The target is ribonuclease T1.

Target sequence: MQFTALFLSLVAVASAAPTELLSRDATTCGTVYYSASQVDSASQAACQYVQNGGTAGGSTYPHKYNNYEGFDFPVNGPYYEFPIKSGGAYTGGSPGADRVVINGNCDEAGVITHRGASGNNFVGCSGTS

Starting minibinder sequence: QNNQMDIDDVEQMVRRIFDRLELEVEENGDGEDKKEISKLLQSLRKIALKIVKKIFKMMQQQQ

Every structure and binding outcome here comes from computation, and nothing has been measured.

## Candidate 1: E26L

Applied to the starting design, E26L is predicted to disfavor binding. Glu26, on binder helix 1, only grazes target Ser94 and Gly96, and the leucine variant cannot be placed reliably. Such faint contacts do not explain the loss. The starting sequence remains the working design.

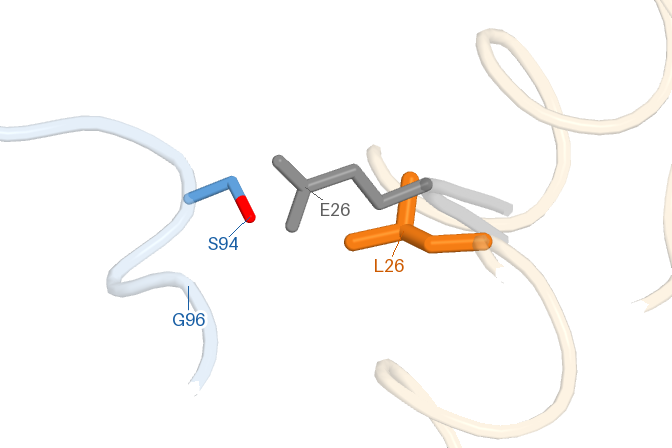
E26L beside target Ser94 and Gly96, with the old side chain in gray, the new one in orange and target residues in blue. Each close-up shows one of several predicted models, with close polar atoms joined by dashes; the text follows the consensus of the predictions, so the two can differ.

## Candidate 2: R16T

Following R16T, the binder is expected to bind more weakly. Arg16 on helix 1 forms a salt bridge with target Glu69 and rests against target Asn120 and Phe122. The variant's geometry is uncertain, but a short, uncharged threonine probably supplies neither the ion pair nor the reach. Arg16 stays.

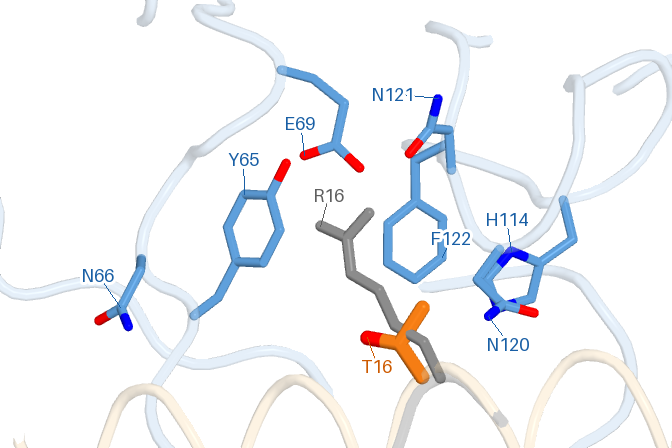
R16T among target residues including Glu69, Asn120 and Phe122.

## Candidate 3: D19L and E26S

Modeling suggests that, with D19L and E26S together on helix 1, the binder loses affinity. Binder Asp19 hydrogen-bonds to target Tyr61 and His114 and pairs with target Arg99, whereas binder Glu26 is peripheral. No dependable arrangement emerges for the variant. Leucine cannot make aspartate's polar bonds, a plausible cause, although the two effects are not separated. Both replacements are dropped.

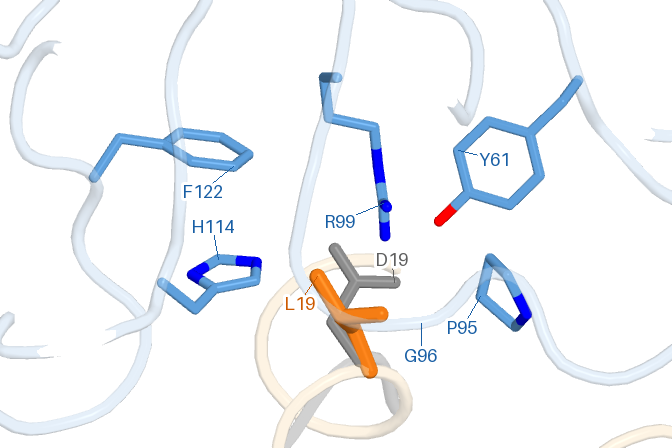
D19L with target residues including Tyr61, Arg99 and His114.

## Candidate 4: R20K

In the working design, R20K is predicted to be binding-neutral. Arg20 on helix 1 hydrogen-bonds to the backbone of target Gly119. Lysine keeps the charge and could donate a similar bond, but its placement is unresolved. With no clear gain, the replacement is not carried forward.

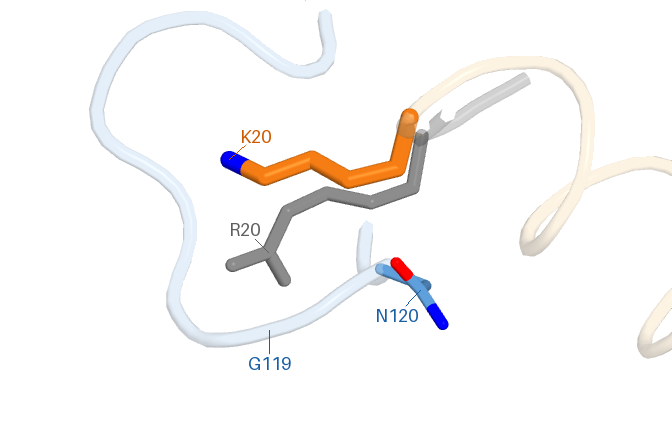
R20K next to target Gly119 and Asn120.

## Candidate 5: L23F

After L23F, modeled binding is weaker. Leu23 on helix 1 nestles against target Gly96, Ala97 and His114. Phenylalanine is also hydrophobic, so the difficulty may be fitting a larger, rigid ring against these loops, though there is no trustworthy structure to confirm it. Leu23 is retained.

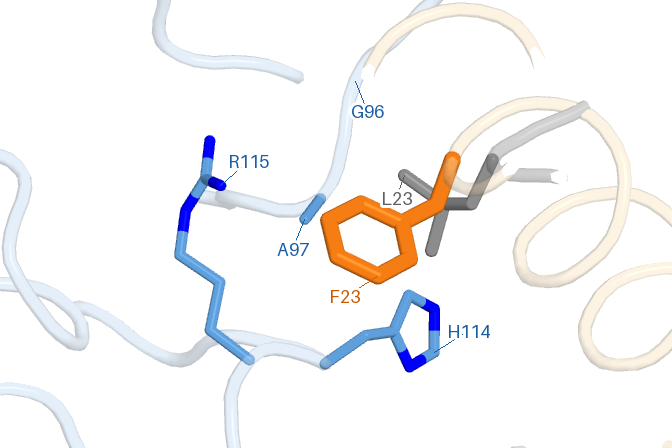
L23F near target Gly96, Ala97, His114 and Arg115.

## Candidate 6: D8E

The calculations suggest that the binder retains its affinity upon D8E. Asp8 on helix 1 only brushes target Lys64 and Asn66. Where the longer glutamate sits is unclear, but conserving the charge at a marginal contact plausibly changes little. The working design keeps Asp8.

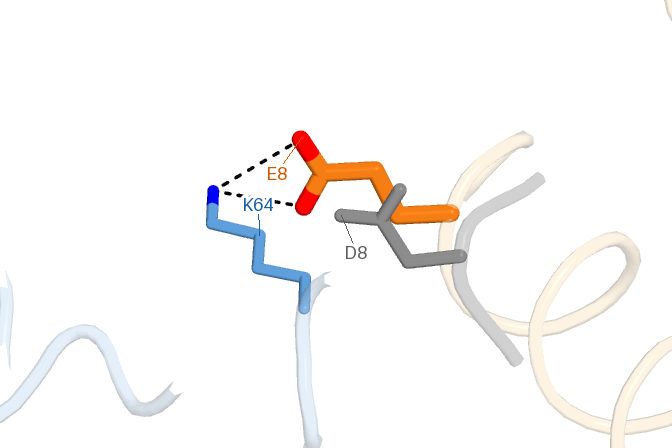
D8E alongside target Lys64.

## Candidate 7: Q12L and L23H

Together, Q12L and L23H are computed to disfavor binding. On helix 1, Gln12 lies against target Tyr65 and Asn66 and hydrogen-bonds to the latter's backbone and side chain, which a leucine side chain cannot do. Histidine puts a polar ring where binder Leu23 meets target Gly96, Ala97 and His114. The variant has no well-defined binding mode, and either replacement could be responsible. Neither is kept.

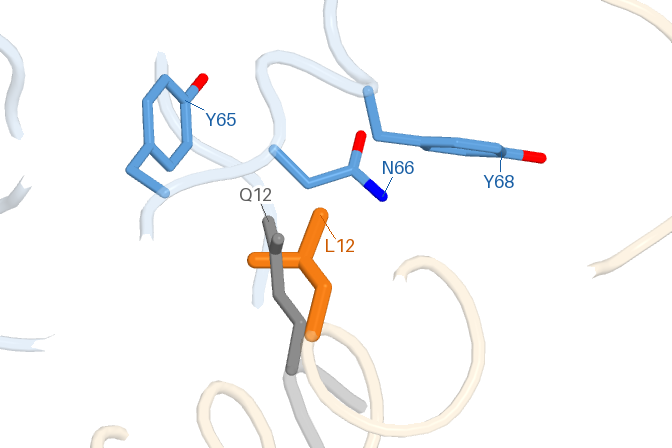
Q12L with target Tyr65, Asn66 and Tyr68.

## Candidate 8: R45W and K46L

Following R45W and K46L, the binder is predicted to hold the target more weakly. On helix 2, Arg45 contacts target Thr60 and hydrogen-bonds to target Tyr61. Binder Lys46 runs along target Gly58 and Ser59, bonding to the Gly58 backbone. Hydrophobic side chains may suit this polar loop poorly, but their contacts are undetermined and neither can be blamed alone. Both are set aside.

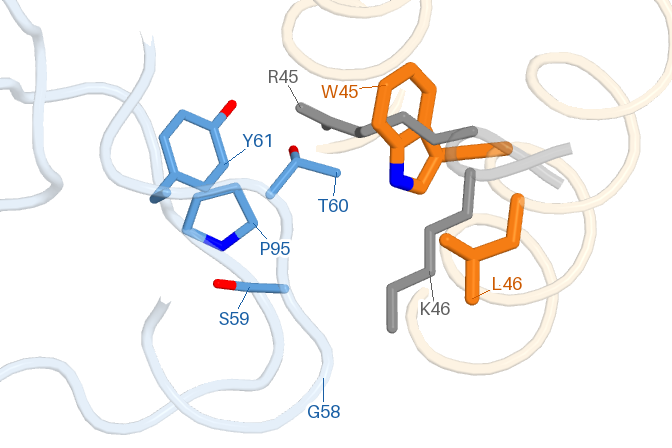
R45W and K46L beside target Gly58, Ser59, Thr60, Tyr61 and Pro95.

## Candidate 9: L49S

Modeling indicates that affinity is about unchanged upon L49S. Leu49 on helix 2 leans on target Thr60, while the serine variant cannot be positioned with confidence. Tolerance of a small polar residue suggests that this contact contributes little in the present background. Leu49 remains.

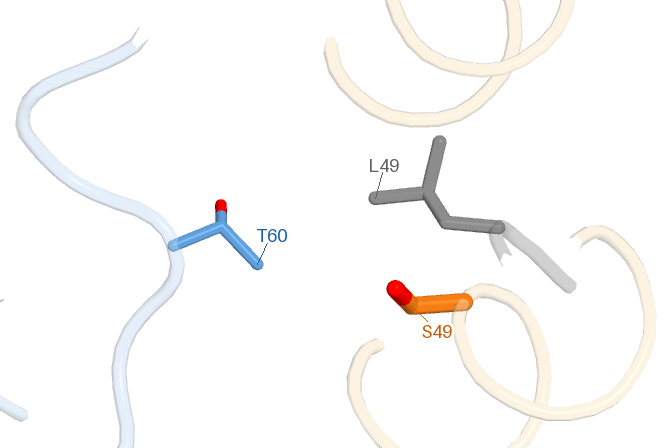
L49S next to target Thr60.

## Candidate 10: D19H

Applied to the working design, D19H works against predicted binding. Binder Asp19 sits close to the like-charged target Glu81, yet it also forms the salt bridge to target Arg99 and hydrogen bonds to target Tyr61 and His114. Histidine's placement is uncertain. Being bulkier and lacking the negative charge, it probably sacrifices more in this network than it relieves in repulsion. Asp19 stays.

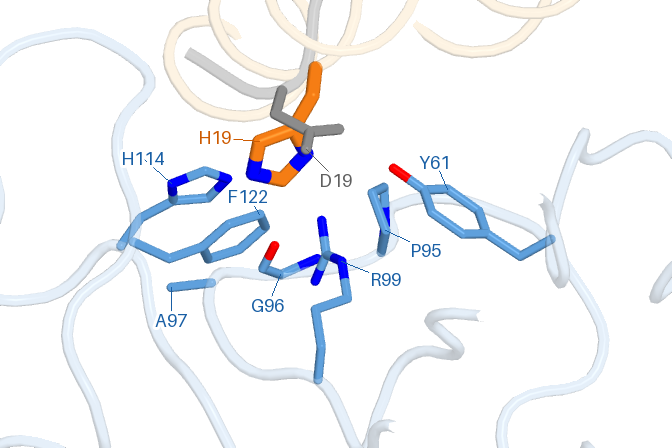
D19H among target residues including Tyr61, Arg99 and His114.

## Candidate 11: K46R

With K46R, the binder is expected to bind about as strongly as before. Like Lys46 on helix 2, arginine is long, positive and able to donate a hydrogen bond to the backbone of target Gly58. This may explain the tie, although the model does not settle the new contacts. Lys46 is kept.

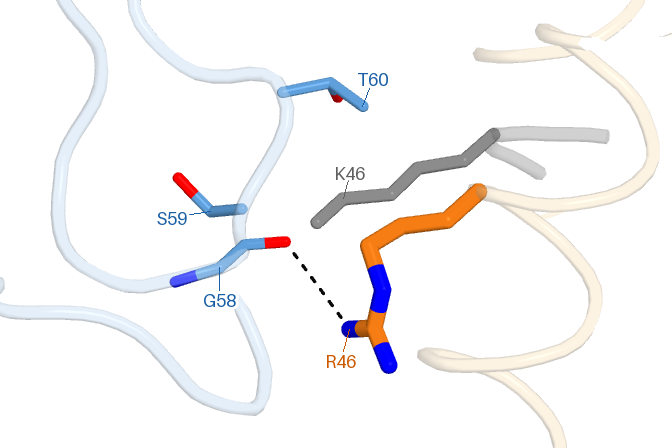
K46R along target Gly58, Ser59 and Thr60.

## Candidate 12: R20L and R45A

Modeling suggests that, upon R20L and R45A, the binder gains affinity. On helix 1, Leu20 gives up arginine's bond to target Gly119 and only skims that residue and Asn120. On helix 2, Ala45 loses the bond to target Tyr61 and scarcely reaches target Thr60. Elsewhere, binder Gln42 trades packing against target Gly93 for a hydrogen bond to its backbone and gains contact with target Ser59, while binder Gln12 leaves target Tyr65.

Removing bulky, charged side chains may let the helices settle more favorably, but this candidate cannot apportion the credit. Both replacements enter the working design.

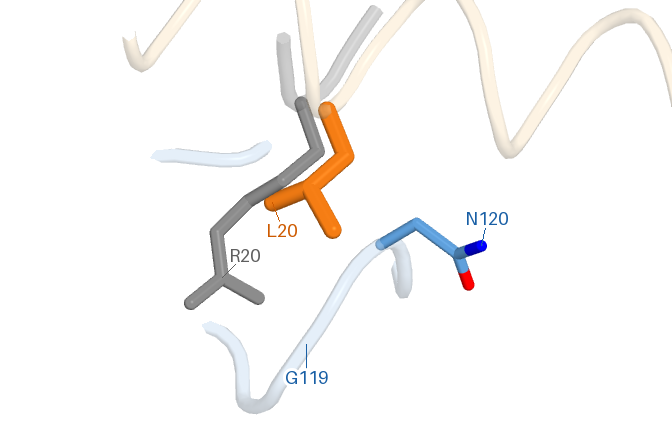
R20L beside target Gly119 and Asn120.

## Candidate 13: L49Q

In the new working design, L49Q is predicted to disfavor binding strongly. Leu49 on helix 2 now makes only glancing contact with target Thr60, and the glutamine variant yields no reliable complex. The contacts do not explain so large a loss. Since serine was tolerated earlier, polarity alone is an unlikely cause, and side-chain length or the changed background may matter. Leu49 is retained.

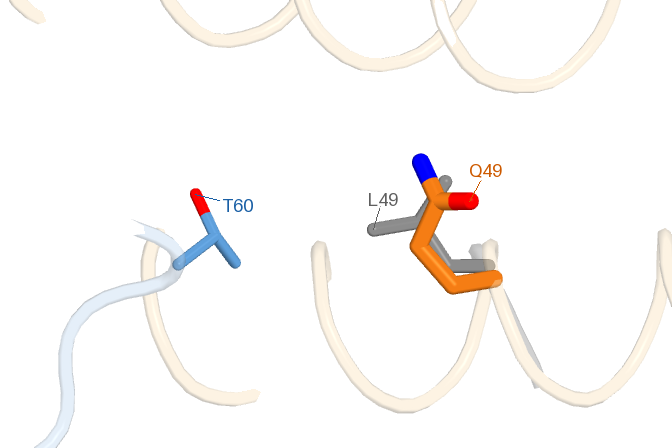
L49Q near target Thr60.

## Candidate 14: L20M

Following L20M, the binder is computed to bind more strongly. Where Leu20 on helix 1 hardly reaches target Gly119 and Asn120, Met20 settles against target His114 and Asn120. Binder Gln42 also gains a hydrogen bond to target Tyr90. The longer, unbranched methionine probably fits a surface that leucine cannot reach. Met20 is carried forward.

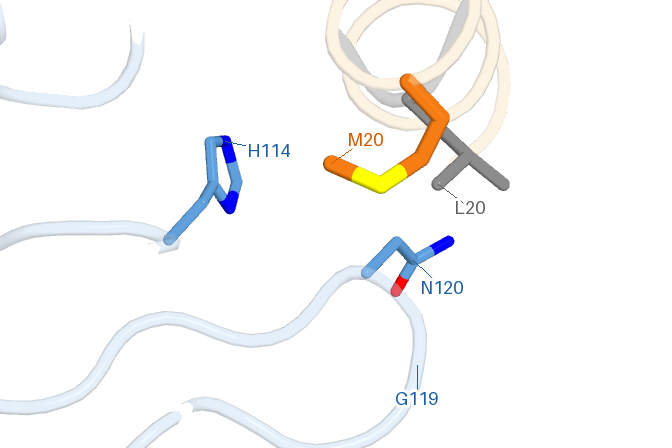
L20M with target His114, Gly119 and Asn120.

## Candidate 15: A45R

The calculations suggest that the binder loses a great deal of affinity upon A45R. Alanine here on helix 2 only grazes target Thr60, whereas the restored arginine lies against target Thr60 and Tyr61 and hydrogen-bonds to Tyr61. Binder Glu27 also gains a salt bridge with target Arg115. However, binder Gln42 loses its contact with target Ser59 and its bond to target Tyr90, while again resting against target Gly93.

Arginine's own contacts may thus come at the cost of a better seating for helix 2. This reversal isolates position 45 and supports alanine there, at least alongside Met20. Ala45 stays.

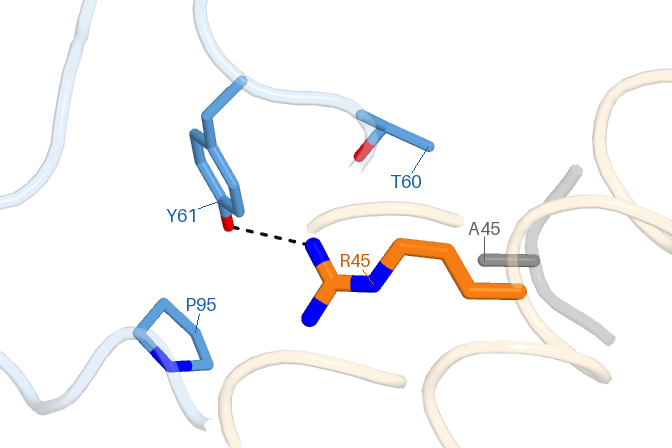
A45R beside target Thr60, Tyr61 and Pro95.

## Candidate 16: D9E

Applied to the working design, D9E is predicted to favor binding. Asp9 on helix 1, which bonded to target Asn66 at the start, by now hydrogen-bonds to target Tyr68. Glu9 instead lies against that tyrosine. Its extra methylene may offer the aromatic ring more surface while preserving the charge. Glu9 joins the working design.

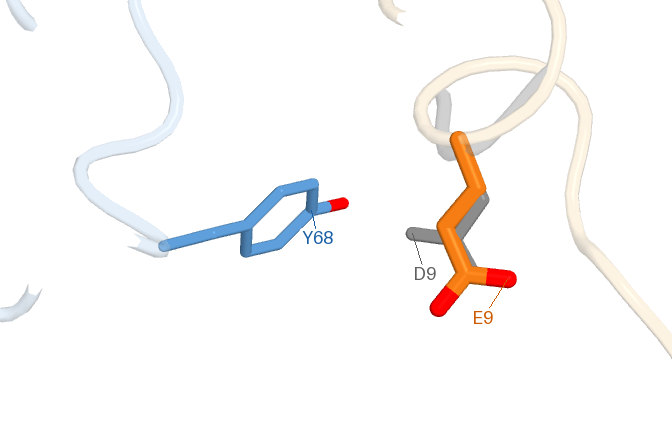
D9E next to target Tyr68.

## Candidate 17: M13Y

After M13Y, modeled binding is about as strong as before. Met13 on helix 1 has no persistent contact with the target, and tyrosine only brushes target Asn120, apparently too lightly to matter. The working design keeps Met13.

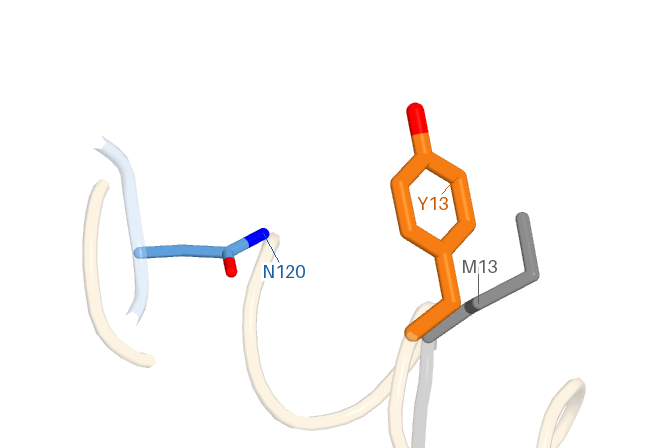
M13Y near target Asn120.

## The final design

The best design overall is candidate 16: QNNQMDIDEVEQMVRRIFDMLELEVEENGDGEDKKEISKLLQSLAKIALKIVKKIFKMMQQQQ

It differs from the start by D9E, R20M and R45A. It is predicted to bind far better than the starting design, and its interface is modeled with confidence.

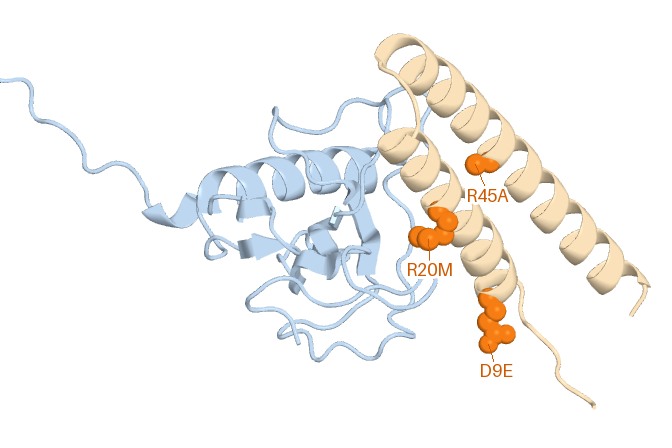
The whole final complex, with the target in pale blue, the binder in pale orange and the side chains that differ from the start as orange spheres.

## What the target wants from a binder

The predictions favor an interface centered on binder helix 1. Position 16 suits a long, positive arginine, which pairs with target Glu69, bonds to the backbone of target Asn120 and lies against target Phe122. Position 19 suits a compact aspartate that engages target Tyr61, Arg99 and His114. Beside these polar anchors, the models prefer a flexible methionine at 20, against target His114 and Asn120, and leucine at 23, against target Gly96, Ala97 and His114.

Glutamate is favored over aspartate at binder position 9, where it joins Gln12 against target Tyr68. Binder Asp8 pairs with target Lys64 in the final model. Binder Arg15 and Glu22 meet target His63 and Pro95, respectively, though neither position was varied.

On helix 2, the predictions favor a small alanine at 45, which appears to help binder Gln42 engage target Ser59, Tyr90 and Gly93. A long, positive hydrogen-bond donor at 46 suits the backbone of target Gly58.

The models argue against threonine at binder position 16, loss of the carboxylate at 19, an aromatic ring at 23, leucine at 26, arginine at 45 and glutamine at 49. They also caution against judging a side chain by its own bonds alone, since at position 45 the residue that touches the target less gives the better predicted binding.